Target, Copper-exporting P-type ATPase A (bacterial): MKEKLIIEGMSCNHCVMHVKNALVEVPGVKSVEVSLEDKCAIVEGENLSKENLKKAVEEMGYDVVDI

Starting antibody Fv, with heavy (HC) and light (LC) chains each numbered sequentially: VH: QVQLVQSGAEVKKPGSSVKVSCKASGGTSDLKAVSWVRQAPGQGLEWMGWIALSNGDTNYAQKFQGRVIITADESSNTAYMELNSLKSEDTAVYYCAKKDYNLPSSSSPSTPMGLDIWGQGTMVTVSS VL: DIVLTQTPLSLPVSLGDQASISCRSSQSLVLSNGITFLHWYLQKPGQSPKLLIYKVSNRASGVPDRFSGSGSGTDFTLKISRVEAEDLGVYFCSQDYNPDLPTFGAGTKLELK

Folding the sequences together gives this model.
């Protein structure tokens, strides 16, 4: 199962690292790729909750504008 | 609440290796990621590295790069830290620690960003 | 590497005193979104560290409200409004502003006079 999150507010490499680490902690996540250039995160895993993925990113202070 | 249970104390000779285990037990959450932190006697805390259990991705502090190997077995909720080429200054208590990730709810506070669950520590003594 | 400098290193108190511990960072711990990656831990004698305060001022679960954190940018303070015997131990500040290289302060030992 693969989800793509469109994220606004990521402007630095530290931002990317924090988003990646937050998404790794979400139940069901197996891999995370975050692109500063494309302003997105690609999440692969099993039984992924869009609400939990969105919450994890938003708790780090970034906006999830589309899943 | 999940507990992190570590393997027992070890006495090692210089030049040898040690492998410490950290197993999650109790609670309802699977172990997703683990940090390793050490503390020399009477000294402060020193972060060593981190692993994501699901895919084995690791990150090591520069001081330990090349000597530390962190691994995990997701099926058993267990992480391992191996430190090679031991020296007397590696005598320390070694901790595993994690963030307690909870599912979001309408009334939940923000997820803690610090390490809020720690193992009991494993004393490793390096002496000739 | 981000260096955290704690002062004082030893803080002798009487029970009931107010206590104040400083942590100074070698660089700002604030991202552009306003989040500050500074945390406090308490290690009681013979125990593992426990998270006390996260993101400057948020108390961890079960932490009494006599503990408060404040600060901004590079200068942070932990205050205990009325020290109790269970508060004795070593306090560490910590940053994960760079999550690939978290660091800790050297610690402040809160002890009885």
């Amino acid at each position: 199962m693969k989800e793509k999150l469109i994220i606004e507010g990521m402007s630095c490499n530290h931002c990317v690292m924090h988003v990646k680490n937050a998404l790794v902690e979400v139940p069901g996540v197996k891999s995370v790729e975050v692109s500063l250039e494309d302003k997105c995160a690609i999440v692969e895993g099993e039984n992924l909750s869009k609400e939990n993925l969105k919450k994890a990113v938003e708790e780090m202070g970034y906006d999830v504008v589309d899943i | 609440q999940v507990q992190l249970v570590q393997s027992g104390a070890e006495v090692k000779k210089p030049g040898s290796s040690v492998k410490v285990s950290c197993k999650a037990s109790g609670g309802t959450s699977d172990l997703k990621a683990v940090s390793w932190v050490r503390q020399a006697p009477g000294q402060g805390l020193e972060w060593m590295g981190w692993i994501a259990l699901s895919n084995g991705d690791t990150n090591y502090a520069q001081k330990f790069q090349g000597r530390v190997i962190i691994t995990a077995d997701e099926s058993s909720n267990t992480a391992y830290m191996e430190l090679n080429s031991l020296k007397s200054e590696d005598t320390a208590v070694y901790y595993c620690a994690k963030k307690d990730y909870n599912l979001p709810s309408s009334s939940s506070p923000s997820t803690p960003m610090g390490l809020d669950i720690w193992g009991q520590g494993t004393m490793v003594t390096v002496s000739s | 590497d981000i260096v955290l400098t704690q002062t004082p290193l030893s803080l002798p108190v009487s029970l009931g005193d107010q206590a104040s511990i400083s942590c100074r960072s070698s660089q700002s711990l604030v991202l552009s979104n306003g989040i500050t990656f500074l945390h406090w831990y308490l290690q009681k004698p013979g125990q593992s560290p426990k998270l006390l305060i996260y993101k400057v001022s948020n108390r961890a679960s079960g932490v009494p409200d006599r503990f408060s954190g404040s600060g901004s940018g590079t200068d942070f303070t932990l205050k205990i409004s009325r020290v109790e015997a269970e508060d004795l131990g070593v306090y560490f500040c910590s940053q994960d502003y760079n999550p690939d290289l978290p660091t800790f302060g050297a610690g402040t030992k809160l002890e009885l006079k």

All structures and binding outcomes described here were predicted by computation, and none was measured in an assay.

## Round 1

HC p.Lys32Asn (CDR-H1) with HC p.Asp116Glu (CDR-H3) left predicted binding essentially unchanged, and neither was kept. Asn lay against target Glu25 as Lys had, suggesting that this contact did not require a positive charge. HC position 116 made no stable target contact with either side chain.

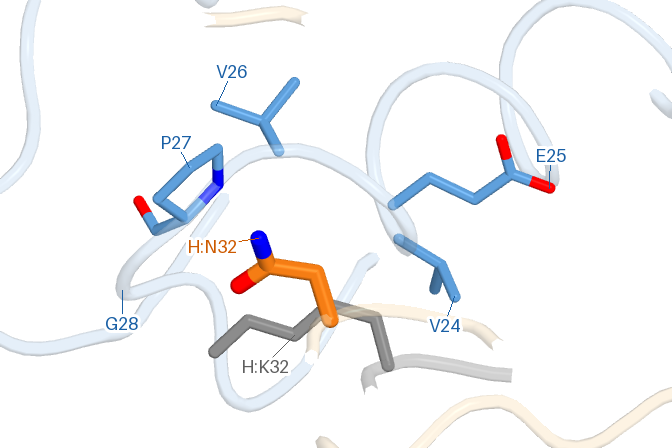
HC p.Lys32Asn near target Glu25 and Pro27, with the old side chain gray, the new one orange and target residues blue. Only one of the repeated predictions is pictured each time, with dashes for its possible hydrogen bonds; only those that persist from model to model count as bonds in the text.

## Round 2

LC p.Asn33Trp (CDR-L1) sharply reduced predicted binding and was discarded. Asn had hydrogen-bonded to the backbone of target Met60 and touched Gly61. The variant could not be placed reliably, so a poor fit of the bulky indole was only an inference.

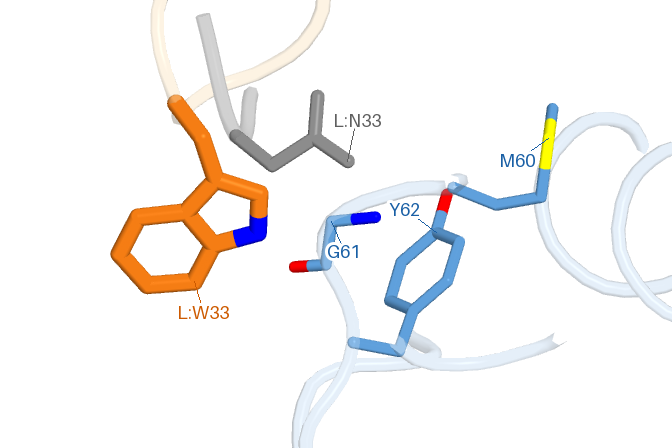
LC p.Asn33Trp, laid onto the earlier design's pose, with target Met60, Gly61 and Tyr62.

## Round 3

With LC p.Pro99Trp (CDR-L3), predicted binding was reduced, and Pro stayed. It had rested against target Met17 and His18, on a helix. The variant's position was uncertain, but losing a compact, rigid residue may have disturbed the loop's fit.

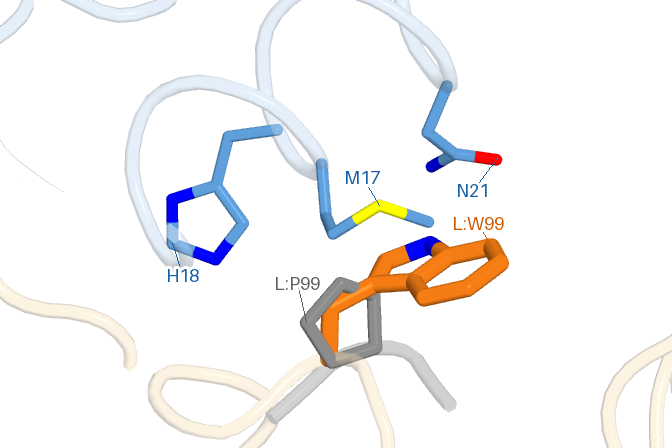
LC p.Pro99Trp beside target Met17, His18 and Asn21.

## Round 4

HC p.Leu103Phe (CDR-H3) greatly improved predicted binding and entered the parent sequence. Leu had reached only target Pro27, whereas Phe also met Val26 and Asn52. The larger ring probably covered more of the partly nonpolar surface between that loop and the neighboring helix.

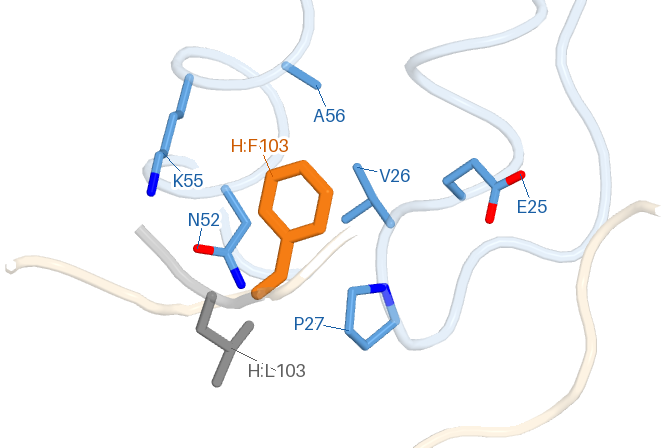
HC p.Leu103Phe among target Val26, Pro27, Asn52 and Ala56.

## Round 5

After LC p.Ile35Asn and LC p.Phe37Tyr, both in CDR-L1, predicted binding was about the same, and the parent sequence stood. Asn traded Ile's nonpolar contact with target Met60 for a hydrogen bond to its backbone, possibly an even exchange. Tyr touched target His18 as Phe had.

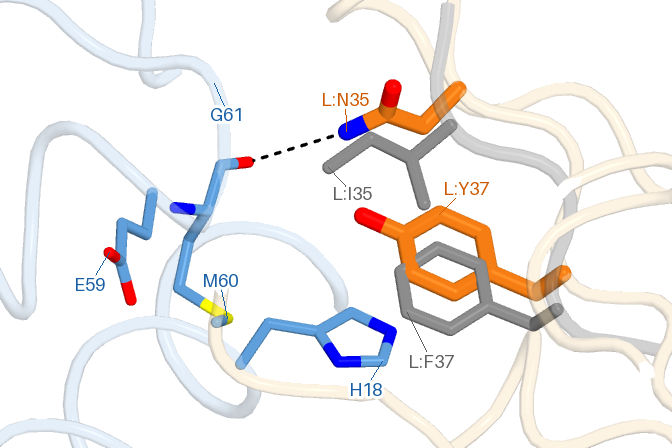
LC p.Ile35Asn and LC p.Phe37Tyr with target His18 and Met60.

## Round 6

Combining HC p.Tyr101Arg (CDR-H3) with LC p.Ile35Trp improved predicted binding, and both were carried forward. Arg kept Tyr's contact with target Glu25, reached Ala22 and formed a salt bridge with Glu59. Trp extended Ile's contact with target Met60 to Glu59 and Gly61. Charge pairing and broader coverage were both plausible contributors, but this round could not separate them.

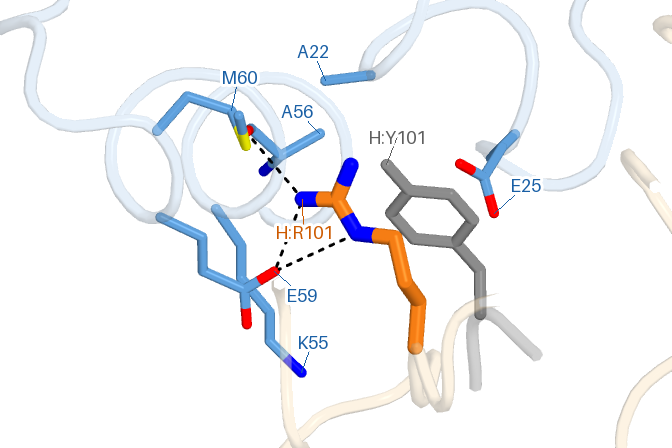
HC p.Tyr101Arg with target Ala22, Glu25 and Glu59.

## Round 7

HC p.Asn102Trp (CDR-H3) together with LC p.Trp35Asn reduced predicted binding, so both were dropped. The backbone hydrogen bond from HC Asn102 to target Lys55 gave way to a marginal contact. LC Asn35 bonded to the backbone of target Met60 but lacked the indole's spread across Glu59 to Gly61. Either loss could have been responsible.

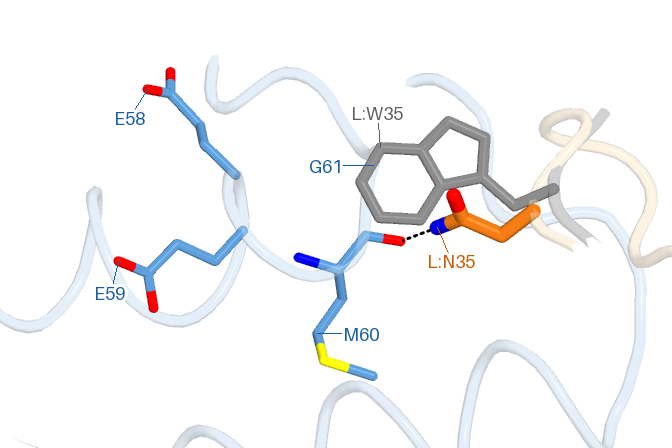
LC p.Trp35Asn beside target Glu59, Met60 and Gly61.

## Round 8

HC p.Phe103Arg and LC p.Asn98Thr (CDR-L3) greatly reduced predicted binding and were not kept. Phe had by then engaged target Val26, Pro27, Asn52, Lys55 and Ala56, while Arg held no lasting contact. Thr preserved Asn's contact with target His14. The lost aromatic ring was thus the likelier cause, although it was not tested alone.

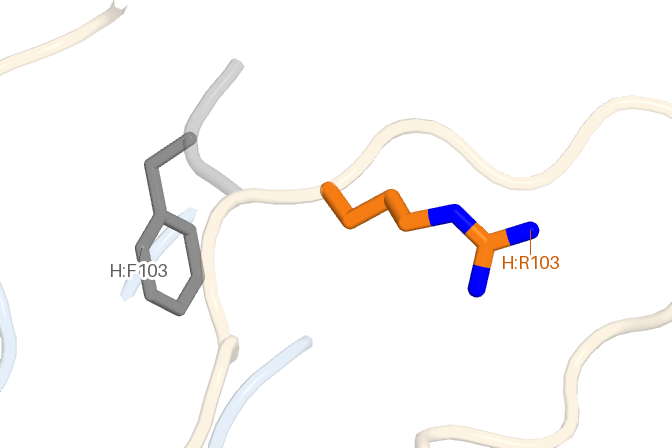
HC p.Phe103Arg, with the old binder laid onto the new pose and no target residue close enough to be drawn.

## Round 9

Following HC p.Arg101Gly, predicted binding was markedly reduced, and Arg was retained. Gly lost the contacts with target Ala22 and Glu25 and the salt bridge to Glu59. Nearby, HC Asn102 lost its bond to target Lys55, suggesting that Arg also steadied the loop.

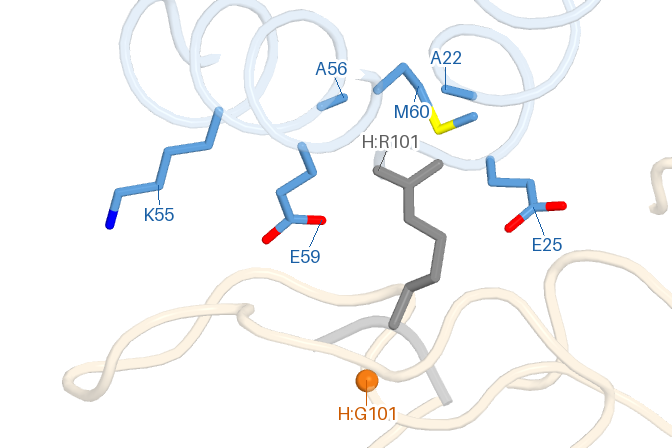
HC p.Arg101Gly with target Ala22, Glu25 and Glu59.

## Round 10

HC p.Met113Ile (CDR-H3) left predicted binding effectively unchanged and was not adopted. Both side chains sat against target Met60, which apparently accepted either a flexible or a branched hydrophobic partner.

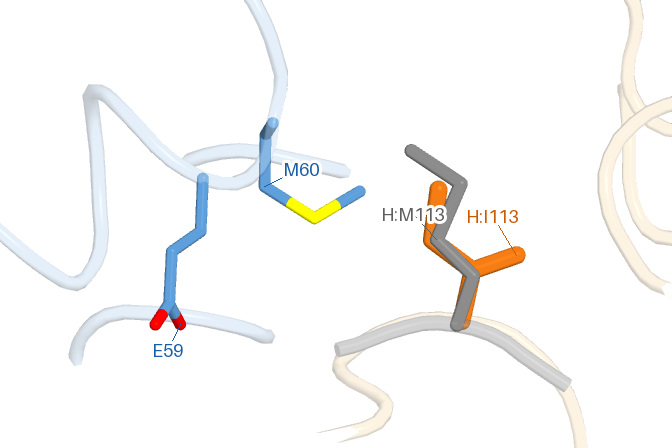
HC p.Met113Ile next to target Glu59 and Met60.

## Round 11

With HC p.Asp30Lys and HC p.Lys32Arg, both in CDR-H1, predicted binding was improved, and the pair joined the parent sequence. Arg kept Lys's contact with target Glu25 and added Pro27. HC position 30 had no persistent contact before or after, though its charge reversal may have suited the acidic target. Neither mutation could be credited alone.

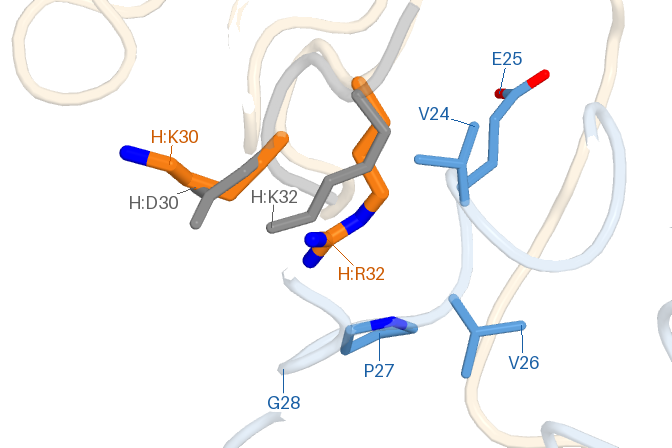
HC p.Lys32Arg and HC p.Asp30Lys with target Glu25 and Pro27.

## Round 12

HC p.Arg101Gly, made in the updated parent sequence, reduced predicted binding and was rejected. Here Arg had touched target Ala22 and formed its salt bridge with Glu25 rather than Glu59, while Gly made no stable contact. A long cationic side chain appeared useful with either glutamate as its partner.

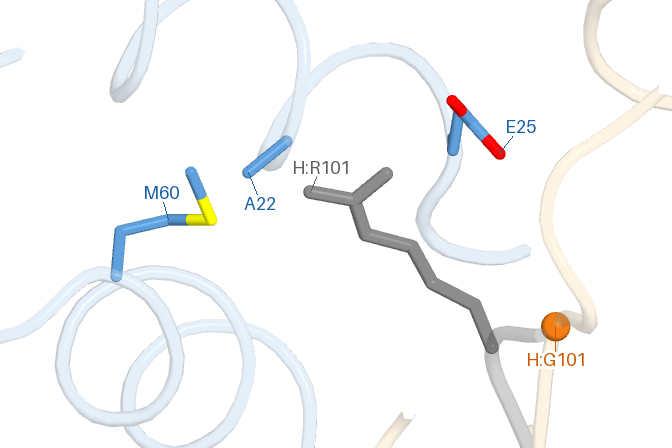
HC p.Arg101Gly with target Ala22, Glu25 and Met60.

## Round 13

For HC p.Ser105Pro (CDR-H3), predicted binding was largely unchanged, so Ser remained. Ser had lain against target Lys55, which Pro only grazed, suggesting that this contact contributed little.

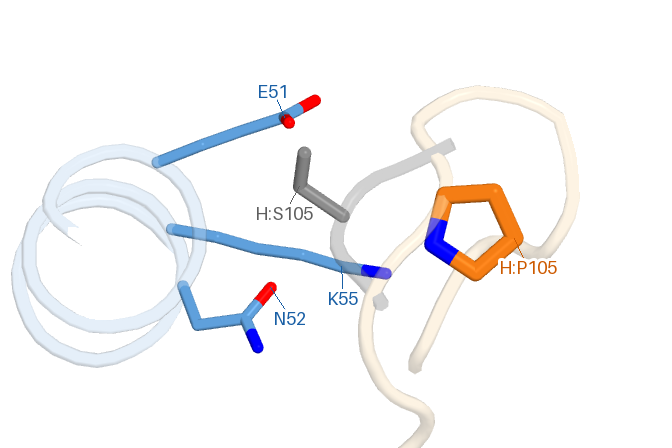
HC p.Ser105Pro near target Glu51, Asn52 and Lys55.

## Round 14

Introducing LC p.Asn33Trp into this parent sequence strongly reduced predicted binding, and Asn was kept. Asn had hydrogen-bonded to the backbone of target Met60 and Gly61 and touched Tyr62. Trp lay against target Glu8 and Gly9 instead. As in round 2, the site seemed to favor a small amide able to reach the backbone at the helix end.

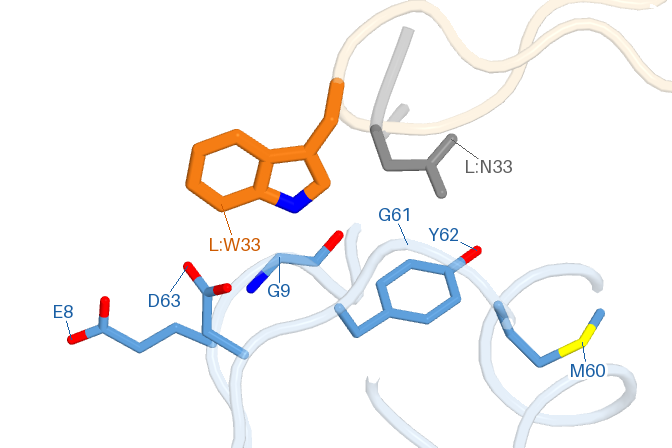
LC p.Asn33Trp with target Glu8, Gly9, Met60, Gly61 and Tyr62.

## Round 15

HC p.Ser54His (CDR-H2) with HC p.Arg101Trp reduced predicted binding, and neither was retained. Ser had bonded to the backbone of target Val29; His bonded to that of Lys30 and touched Val24. Trp kept target Ala22 and Glu25 and added Ala56, Glu59 and Met60, but could not form Arg's salt bridge. HC Trp50 and Ala52 also lost contact with target Val24. Wider coverage apparently did not offset these losses.

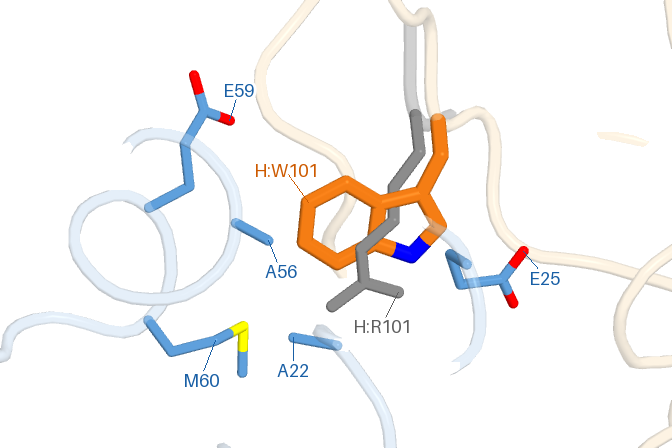
HC p.Arg101Trp among target Ala22, Glu25, Ala56, Glu59 and Met60.

## Round 16

With HC p.Pro104Leu (CDR-H3), predicted binding was much the same, and the parent sequence was kept. Pro had only skimmed target Asn52 and Lys55, and Leu skimmed Asn52, consistent with a peripheral position.

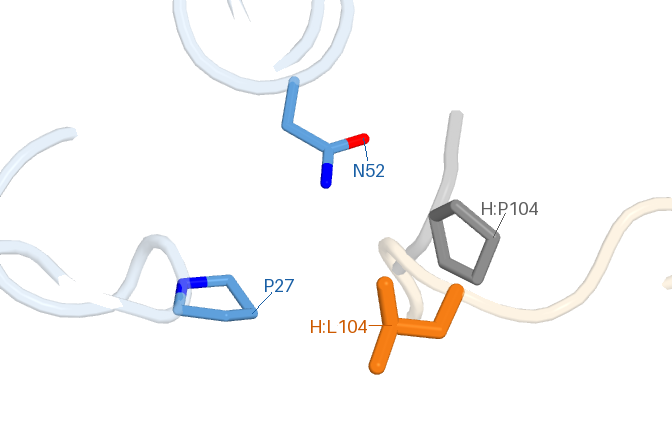
HC p.Pro104Leu near target Pro27 and Asn52.

## Round 17

HC p.Pro112Arg (CDR-H3) greatly reduced predicted binding and was set aside. Pro had rested against target Glu59, but Arg found no stable partner despite its complementary charge. HC Asn102 and Ser110 lost their hydrogen bonds to target Lys55 and Glu59, respectively, suggesting that Pro had held the loop in shape.

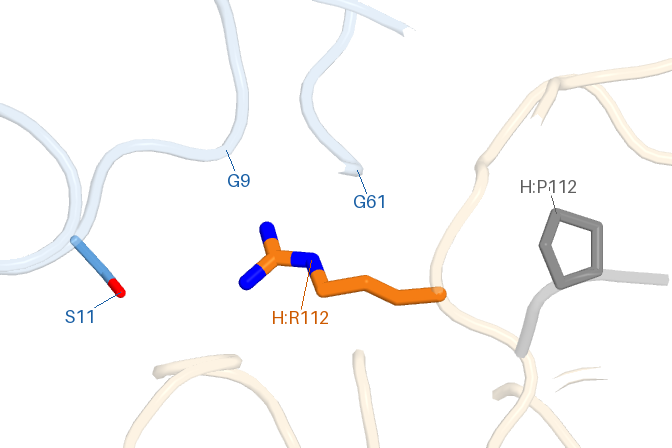
HC p.Pro112Arg, with the old binder laid onto the new pose, and target Gly9, Ser11 and Gly61.

## Round 18

After HC p.Arg101Tyr and LC p.Leu31Phe (CDR-L1), predicted binding was substantially reduced, and both were discarded. Tyr still touched target Ala22 and Glu25 but lacked the salt bridge. Phe kept Leu's contacts with target Cys15 and His18 and added His14. The lost charge fitted the other results at HC position 101, although a penalty from Phe could not be excluded.

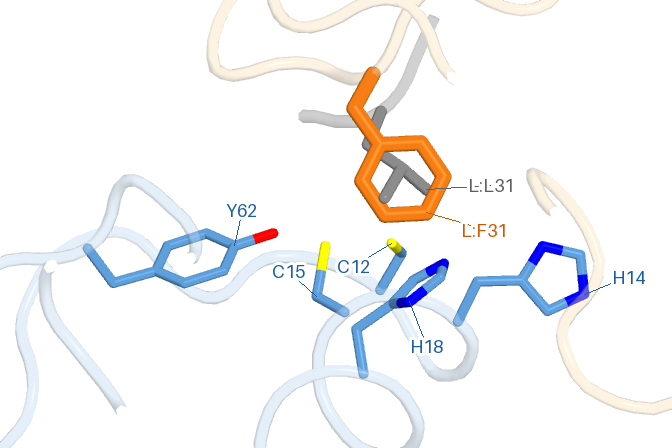
LC p.Leu31Phe with target His14, Cys15 and His18.

## Final design and target preferences

The best design was the parent sequence from round 11, carrying HC p.Asp30Lys, p.Lys32Arg, p.Tyr101Arg and p.Leu103Phe, and LC p.Ile35Trp. Its predicted binding was greatly improved over the start, and its interface was modelled with confidence.

Final sequence: VH: QVQLVQSGAEVKKPGSSVKVSCKASGGTSKLRAVSWVRQAPGQGLEWMGWIALSNGDTNYAQKFQGRVIITADESSNTAYMELNSLKSEDTAVYYCAKKDRNFPSSSSPSTPMGLDIWGQGTMVTVSS VL: DIVLTQTPLSLPVSLGDQASISCRSSQSLVLSNGWTFLHWYLQKPGQSPKLLIYKVSNRASGVPDRFSGSGSGTDFTLKISRVEAEDLGVYFCSQDYNPDLPTFGAGTKLELK

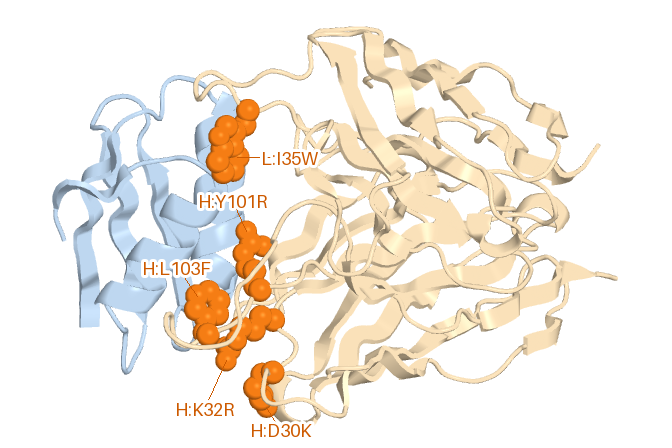
The final complex, with the target pale blue, the binder pale orange and side chains that differ from the start as orange spheres.

The predictions favored an aromatic ring at HC position 103, against target Val26, Pro27, Asn52 and Ala56, and Arg at HC position 101, within reach of target Glu25 or Glu59. Around target Met60 and Gly61, they favored a small hydrogen-bonding amide at LC position 33 and a hydrophobic side chain at HC position 113. Prolines were preferred at HC position 112, against target Glu59, and at LC position 99, against target Met17 and His18. Trp at LC position 35 and basic residues at HC positions 30 and 32 were supported only as parts of paired mutations.

The predictions argued against removing the charge at HC position 101, putting Trp at LC position 33 or 99, and placing Arg at HC position 112 or, less certainly, 103. Extra bulk or positive charge was therefore not favored everywhere, and appeared to help where it met a matching surface while preserving loop shape and backbone hydrogen bonds.